# Designing a nanobody against a tRNA-specific adenosine deaminase

Target, a tRNA-specific adenosine deaminase from Gammaproteobacteria: MYEIENVDTIWMRHAIALAAHAEIIGEISVGAVLIQNGKLISYGWNSSIICHDPSAHAEIVALRTGGKVLGNYRLLGTTLYVTLEPCMMCIGAIIHARVYRLVCGAKNSKTEQRSWLKNTLRHPMNNHHVFLTTGVLEKECAYQLNKFFKRQRKT

Starting binder, a 121-residue nanobody: EVQLVESGGGLVQPGGSLRLSCAASGFDFSSYLMSWVRQAPGKGLEWVATISGILDITDYVDSVKGRFTISRDNAKKSLYLQMNSLRAEDTAVYYCAKIETEGGRFSLDYRGQGTLVTVSS

A model of the two together, with the target as the first chain:
């Protein structure tokens, strides 16, 4: 039977394709898509190097564009797909944007990243809690990221 | 209002081919995942294939891989299913479906009336 996991896989493949574009232009291979009620609202890929903007992560680009499309800085009822578990900056943005659900591909390289991510999203001090799904196409997302870092070591 | 109209079904011999079409209106077609689902006589709905709107990323149930091809034309707001090497077990009413999601759940409530495919010698 077709399940929500099948839908998540399709959207994560979208994010992977966007991450591949980031790699081609010399960025870290991370992509993101923002979905609301099944509709693709916005997307992004890592742009920090090209834009000279330390905050221009795939997640932030997707959230900024999503705000413009929805006409609101609160992105209620949205699901954000990202190929790499987000950093602290992006988690803050995701919570502040009131994203309903976060779906992640690859783990961050830190040993406590998944526990830290879950605890941060569900911290009692937050005024909004984000549902978390992890590990979607994890091996593909991790391979893509490792290919980028291998390329950087050659230069 | 969302409208989905399937066509192209019919009677075909095993090993034959059919091409199903779906005309969509009333929503932003290119922004949604679109699926074909089918219902064999006396059975529940079975998912067949899904295609994304912009990048044409596809997925298929294992039983049809290599035989069926899902495609879409966003300019015409049309969804297609090319069915080759048809088998008796492909006999079903085929529905075009718009995939909606909310809160980590999805819905197939937006589908057409269906088109009957009968595979029989």
């Amino acid at each position: 039977m077709y399940e929500i996991e099948n839908v998540d896989t399709i959207w994560m493949r979208h994010a992977i394709a966007l991450a591949a574009h980031a790699e081609i232009i010399g960025e870290i291979s991370v992509g993101a898509v923002l979905i609301q009620n099944g509709k693709l609202i916005s997307y992004g890929w890592n742009s920090s190097i090209i834009c000279h903007d330390p905050s221009a992560h795939a997640e932030i680009v997707a959230l900024r564009t999503g705000g413009k499309v929805l006409g609101n800085y609160r992105l209620l009822g949205t699901t954000l797909y990202v190929t790499l578990e987000p950093c602290m900056m992006c988690i803050g943005a995701i919570i502040h944007a009131r994203v309903y659900r976060l779906v992640c591909g690859a783990k961050n390289s830190k040993t406590e990243q998944r526990s830290w991510l879950k605890n941060t999203l569900r911290h009692p001090m937050n005024n909004h809690h984000v549902f978390l799904t992890t590990g979607v196409l994890e091996k593909e997302c991790a391979y893509q990221l490792n290919k980028f870092f291998k390329r950087q070591r050659k230069t | 209002e969302v409208q989905l109209v399937e066509s192209g079904g019919g009677l075909v011999q095993p090993g034959g081919s059919l091409r199903l079409s779906c005309a969509a209106s009333g929503f932003d077609f290119s922004s949604y995942l679109m699926s074909w689902v089918r219902q064999a006589p006396g059975k529940g709905l079975e998912w067949v294939a899904t295609i994304s709107g912009i990048l044409d990323i596809t997925d298929y149930v294992d039983s049809v891989k290599g035989r069926f091809t899902i495609s879409r034309d966003n300019a015409k707001k049309s969804l297609y299913l090319q069915m080759n090497s048809l088998r008796a077990e492909d006999t079903a009413v085929y529905y075009c479906a718009k995939i909606e999601t909310e809160g980590g759940r999805f819905s197939l409530d937006y589908r057409g009336q269906g088109t009957l495919v009968t595979v029989s010698s």

The site comprised the target's N-terminal loop, a helix carrying Val7, Ile10, Trp11, Arg13 and His14, and a loop and strand around Gly38, Lys39 and Leu40. Numbering is sequential along each chain and follows no antibody scheme.

At the start, binder Leu33 and CDR2 lay against the helix, while Asp28 in CDR1 formed a salt bridge with target Lys39. Binder Trp47, Thr50 and Phe106 met the N-terminal loop. All structures and shifts in binding described here were predicted by computation, not observed in experiments.

## Round 1: L33I and L55F

For L33I with L55F, the model expected binding to fall. Binder Leu33 had rested against target Ile10 and Trp11, and binder Leu55 against target His14. The variant could not be placed reliably, so its contacts were unknown. Isoleucine branches closer to the backbone than leucine and may have fitted the helix less well, but neither change was isolated. The starting sequence remained the working design, the best so far and the basis for further changes.

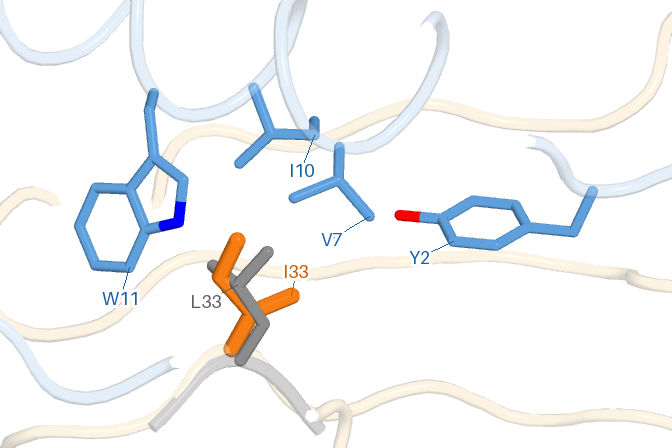
L33I, with the old side chain in gray, the new one in orange, and target Tyr2, Val7, Ile10 and Trp11 in blue. Dashes in these pictures mark polar contacts in a single prediction; the text counts only contacts that most of the models share.

## Round 2: Y32T, T58Y, T101L and R105F

The variant carrying Y32T, T58Y, T101L and R105F was predicted to be a weaker binder than the working design. Binder Tyr32 had covered target Gly38 and Lys39, and binder Thr101 had hydrogen-bonded to the backbone of that glycine. Binder Thr58 and Arg105 had only grazed the target. No trustworthy structure emerged, though losing the ring at 32 or the hydroxyl at 101 was a plausible cost. The changes were dropped.

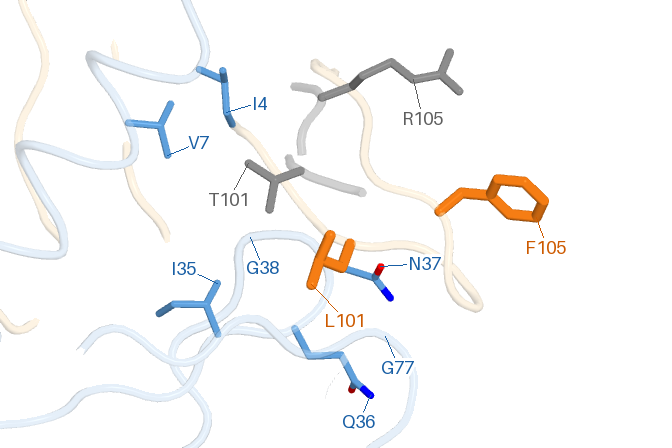
T101L and R105F, overlaid on the earlier design's pose, with target Ile4, Val7, Asn37 and Gly38.

## Round 3: L55F and F106Y

The binder with L55F and F106Y was predicted to outbind the working design. Where binder Leu55 had reached only target His14, phenylalanine also covered Ala17 and Leu18, a nonpolar stretch of helix suited to a broad ring. Binder Phe106 had lain along target Tyr2, Glu3, Ile4 and Val7. Tyrosine instead sat against target Val7, Trp11 and Tyr81, and hydrogen-bonded to Tyr81.

The pose shifted too. Target Tyr2 lost its contact and hydrogen bond with binder Thr50 and met binder Leu45, while binder Ile99 reached target Ile4 and Val7. Either change could have driven the gain, and both were kept.

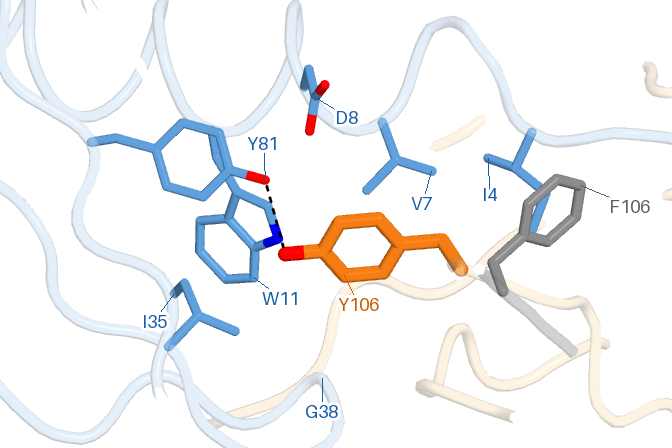
F106Y among target Ile4, Val7, Trp11 and Tyr81.

## Round 4: L33A, F55L, D56G and E102R

After L33A, F55L, D56G and E102R, the binder showed a large loss in predicted affinity and had no dependable pose. Binder Leu33 and Phe55, both seated on the target helix, had been made smaller, whereas Asp56 and Glu102 had lacked lasting target contacts. Reduced hydrophobic packing was a reasonable inference, and the set was discarded.

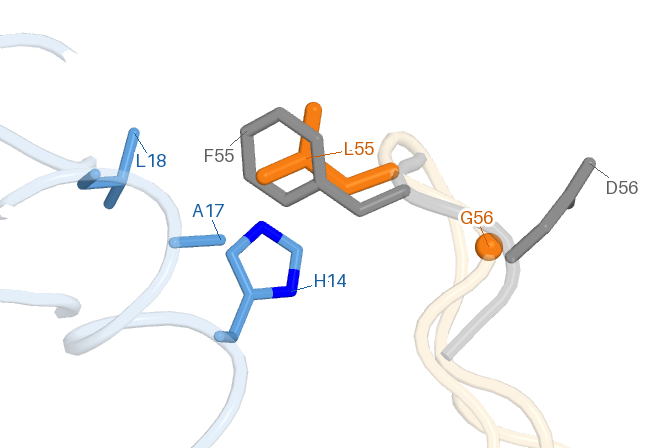
F55L and D56G with target His14, Ala17 and Leu18.

## Round 5: R105K

For R105K, the model expected binding to hold. Neither arginine nor lysine at this CDR3 position engaged the target consistently, and the positive charge was preserved. The working design kept Arg105.

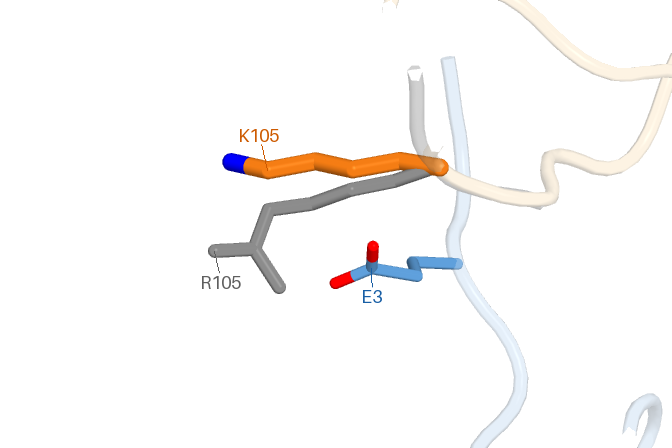
R105K with target Glu3.

## Round 6: L33A, F55L, D56G and D109H

The variant with L33A, F55L, D56G and D109H was computed to be a far weaker binder than the working design and was set aside. Its placement was uncertain, and binder Asp109 had held no steady contact to lose. The resemblance to round 4 pointed toward the three shared changes, without separating them.

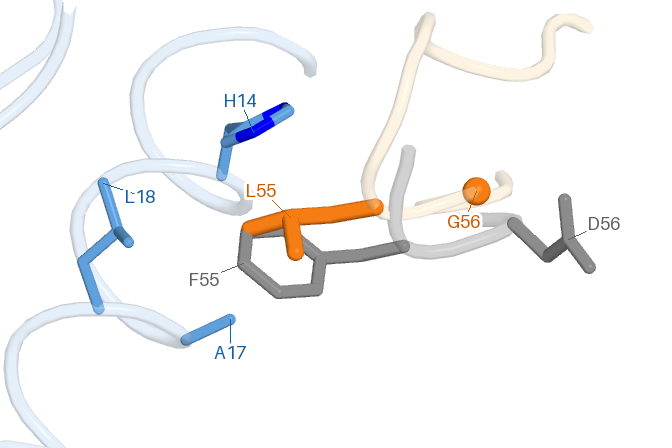
F55L and D56G shown with His14, Ala17 and Leu18 of the target.

## Round 7: I54L and Y106F

The binder with I54L and Y106F roughly matched the working design in predicted binding. Binder Leu54 retained contact with target His14 and Leu40 and added a backbone hydrogen bond to His14. Binder Phe106 returned to the N-terminal loop, giving up target Trp11 and Tyr81, and some packing by binder Leu45, Ile99 and Thr101 disappeared.

Either the hydrogen bond to target Tyr81 mattered little, or I54L offset its loss. Neither change was adopted.

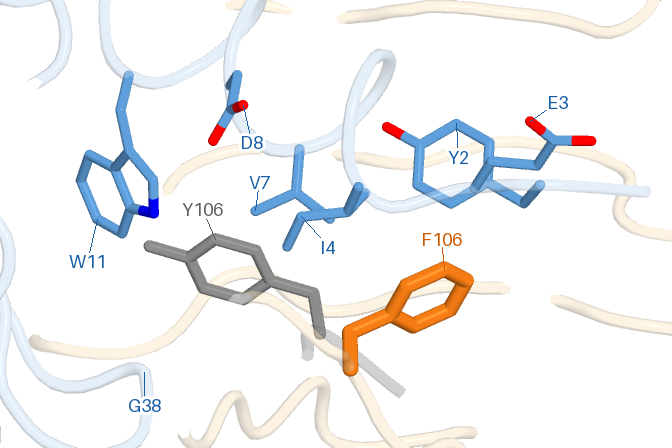
Y106F with target Tyr2, Glu3, Ile4, Val7 and Trp11.

## Round 8: S31G, L33N, E100S and L108A

After S31G, L33N, E100S and L108A, modelled affinity fell far below that of the working design, which stayed in place. Binder Ser31 had shared a backbone hydrogen bond with target Leu40, binder Glu100 had brushed target Asn37 and Gly38, and binder Leu108 had leaned on target Tyr2 and Ile4. With no credible pose, the cause stayed open. One suspect was the polar asparagine at 33, a poor partner for nonpolar target Ile10 and Trp11.

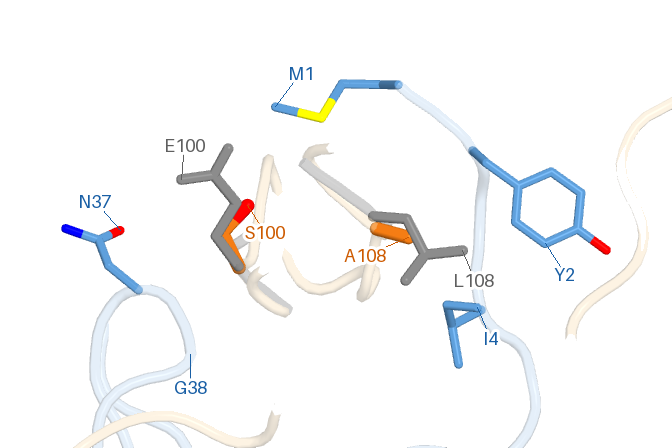
L108A and E100S with target Met1, Tyr2, Ile4, Asn37 and Gly38.

## Round 9: L33A

For L33A alone, the model expected binding to fall sharply, and it could not settle on a pose. Alanine's methyl group was probably too short to fill the space that leucine had occupied against target Ile10 and Trp11. This change could by itself have accounted for rounds 4 and 6. Together with the isoleucine and asparagine variants, it suggested that size, shape and hydrophobicity all counted here. Leu33 stayed.

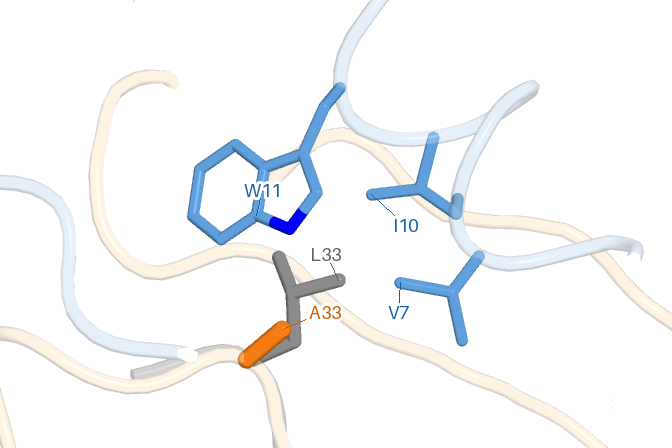
L33A with target Val7, Ile10 and Trp11.

## Round 10: I54S and I57Q

The I54S and I57Q variant was predicted to be a much weaker binder than the working design and was not retained. Binder Ile54 had touched target His14 and Leu40, and binder Ile57 target Arg13 and His14. The new contacts could not be established. Although histidine and arginine are polar, a ring face and an aliphatic stem offer packing surfaces, which the isoleucines may have covered better than serine and glutamine could.

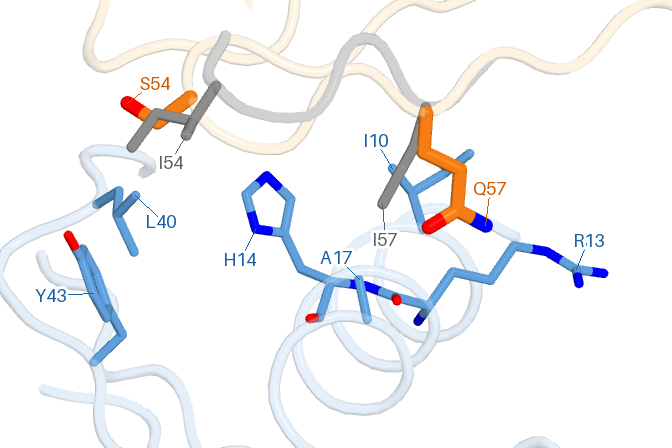
I57Q and I54S, overlaid on the earlier design's pose, with target Arg13, His14, Leu40 and Tyr43.

## Round 11: T101H

The binder with T101H was computed to bind about as well as the working design. Histidine preserved threonine's packing against target Asn37 but lost the hydrogen bond to the Gly38 backbone. Meanwhile, binder Tyr106 gained a backbone hydrogen bond with target Ile4, perhaps balancing the loss. Thr101 was retained.

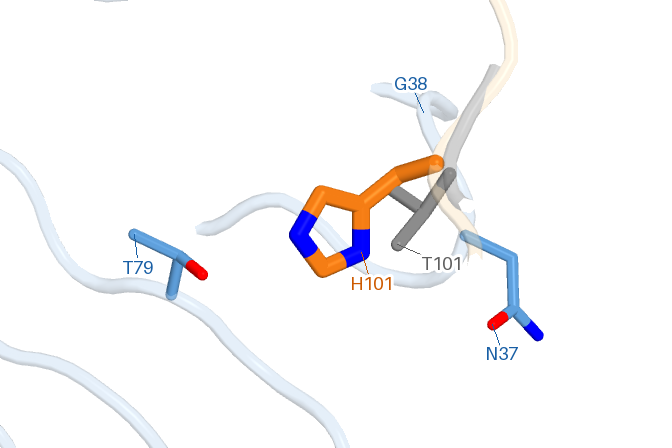
T101H with target Asn37, Gly38 and Thr79.

## Round 12: Y32N and L108I

After Y32N and L108I, the binder showed a steep loss in predicted affinity, with no reliable structure to explain it. Asparagine removed the ring that had covered target Gly38 and Lys39, and isoleucine put a beta-branched side chain at the position facing target Tyr2 and Ile4. Round 2 had also lost binder Tyr32, hinting that the ring mattered, but either change could have been responsible. Both were dropped.

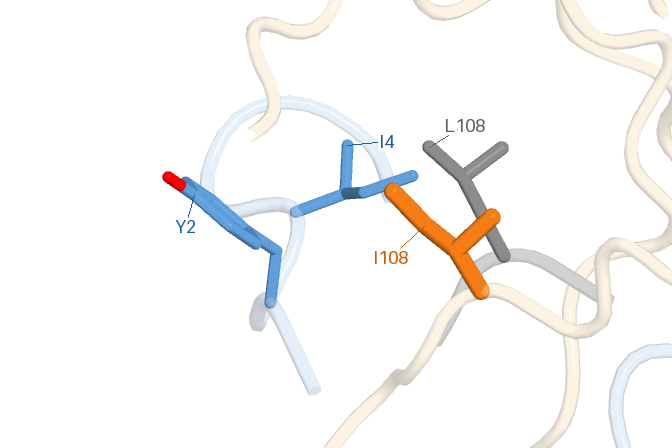
L108I with target Tyr2 and Ile4.

## Round 13: L108A

For L108A alone, the model expected binding to rise greatly. Alanine still touched target Tyr2 and Ile4, and its backbone now hydrogen-bonded to that of Tyr2. Binder Tyr106 likewise paired with the backbone of target Ile4, binder Val37 met target Tyr2, and binder Asp109 met target Met1.

The smaller side chain apparently let the target's N-terminal loop lie along CDR3 like a neighboring strand. L108A entered the working design. It had also been present in round 8, where its companions had evidently masked its benefit.

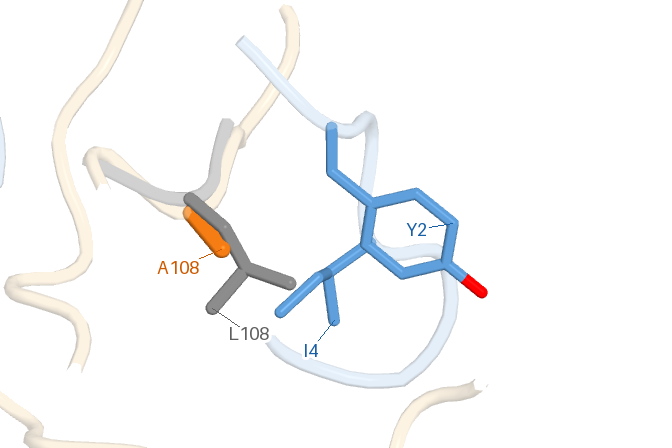
L108A with target Tyr2 and Ile4.

## Round 14: S107I

The S107I variant was predicted to be a stronger binder than the working design. Serine had contacted only target Met1, whereas isoleucine reached Tyr2 as well, and binder Thr101 gained a hydrogen bond to target Asn37. The larger nonpolar side chain probably buried more of the methionine and tyrosine. It was carried forward.

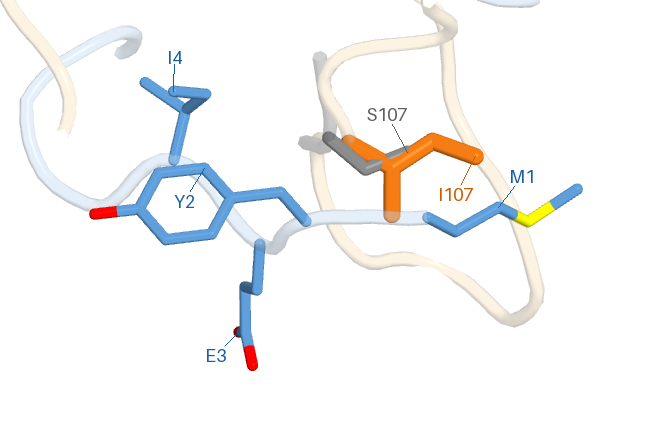
S107I with target Met1, Tyr2, Glu3 and Ile4.

## Round 15: R105N and I107R

The binder with R105N and I107R was expected to underperform the working design by a wide margin. By this stage binder Arg105 formed a salt bridge with target Glu3, and neutral asparagine kept only the packing. Binder Arg107 touched target Met1 and Glu3 but no longer Tyr2, and the hydrogen bond from binder Thr101 to target Asn37 vanished. Lost charge pairing and poorer hydrophobic cover could each have contributed. Neither change was kept.

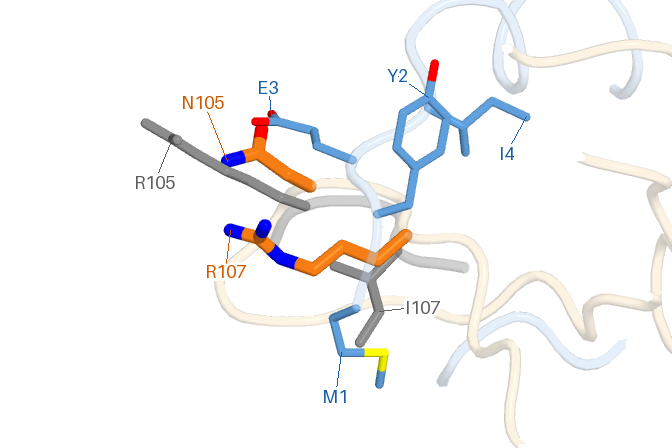
I107R and R105N with target Met1, Tyr2, Glu3 and Ile4.

## Round 16: I54L, I99V, E100S and R105K

After I54L, I99V, E100S and R105K, the binder showed a gain in predicted affinity over the working design. Binder residue 54 traded target Leu40 for His14. Otherwise little differed: binder Val99 still met target Ile4 and Val7, binder Ser100 only skimmed target Asn37 and Gly38, and binder Lys105 preserved the salt bridge to target Glu3. The contacts did not clearly explain the gain, and all four changes were adopted together.

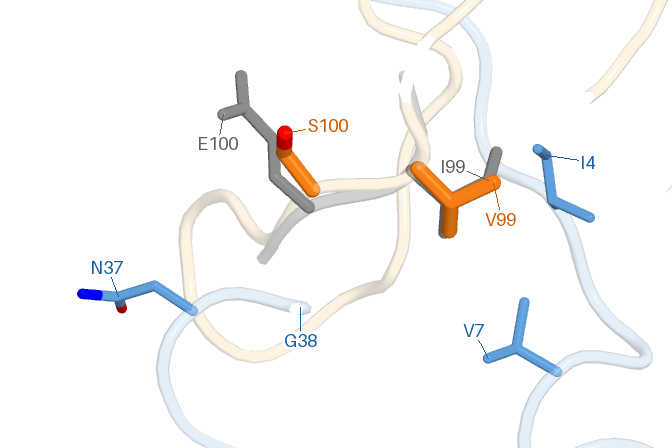
I99V and E100S with target Ile4, Val7, Asn37 and Gly38.

## Round 17: S31W

For S31W, the model expected binding to stay about level. Tryptophan kept serine's contact with target Lys39 and its backbone hydrogen bond with Leu40, and added packing against that leucine. This position may have contributed mainly through its backbone, leaving extra bulk little to offer. The working design kept Ser31.

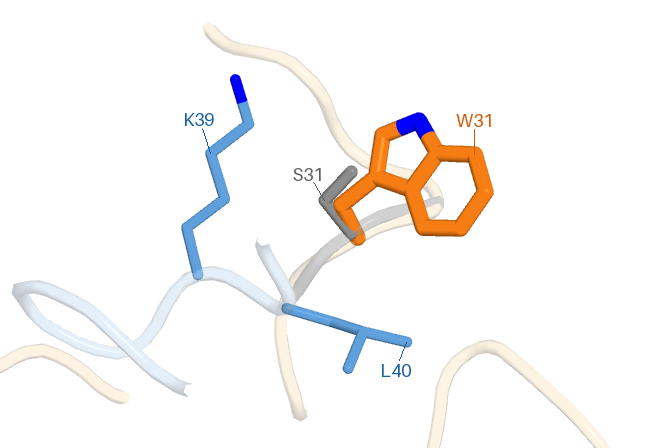
S31W with target Lys39 and Leu40.

## The final design

The best design overall came from round 16: EVQLVESGGGLVQPGGSLRLSCAASGFDFSSYLMSWVRQAPGKGLEWVATISGLFDITDYVDSVKGRFTISRDNAKKSLYLQMNSLRAEDTAVYYCAKVSTEGGKYIADYRGQGTLVTVSS

It carried I54L, L55F, I99V, E100S, R105K, F106Y, S107I and L108A. It was predicted to bind far better than the starting nanobody, and its interface was modelled with confidence.

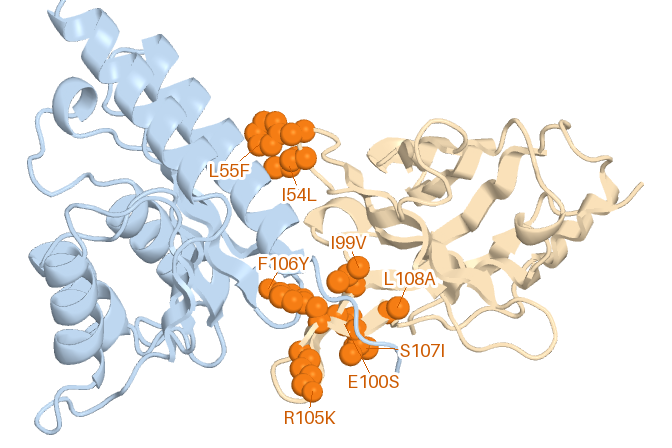
The whole final complex, with the target in pale blue, the binder in pale orange, and side chains that differ from the start as orange spheres.

## What this target wants from a binder

Along the target's N-terminal loop, the predictions favored close backbone pairing with CDR3. Alanine at binder position 108 gave the largest isolated gain, and hydrophobic isoleucine at 107 added to it. The favored designs also had a positive residue at 105 facing target Glu3, an aromatic ring at 106, and an aliphatic side chain at 99.

On the target helix, they favored binder Leu33 against Ile10 and Trp11. With less direct support, they favored aliphatic residues at binder positions 54 and 57, and phenylalanine at 55 across target His14, Ala17 and Leu18. Around target Asn37 to Leu40, the best design retained binder Asp28, Ser31, Tyr32 and Thr101, though 31 tolerated tryptophan and 101 histidine.

The clearest change to avoid was shrinking binder Leu33. The predictions also disfavored variants that otherwise replaced it, removed the Tyr32 ring, made 54 and 57 polar, put isoleucine at 108, or combined a neutral 105 with arginine at 107, although each of those warnings rested on changes made together.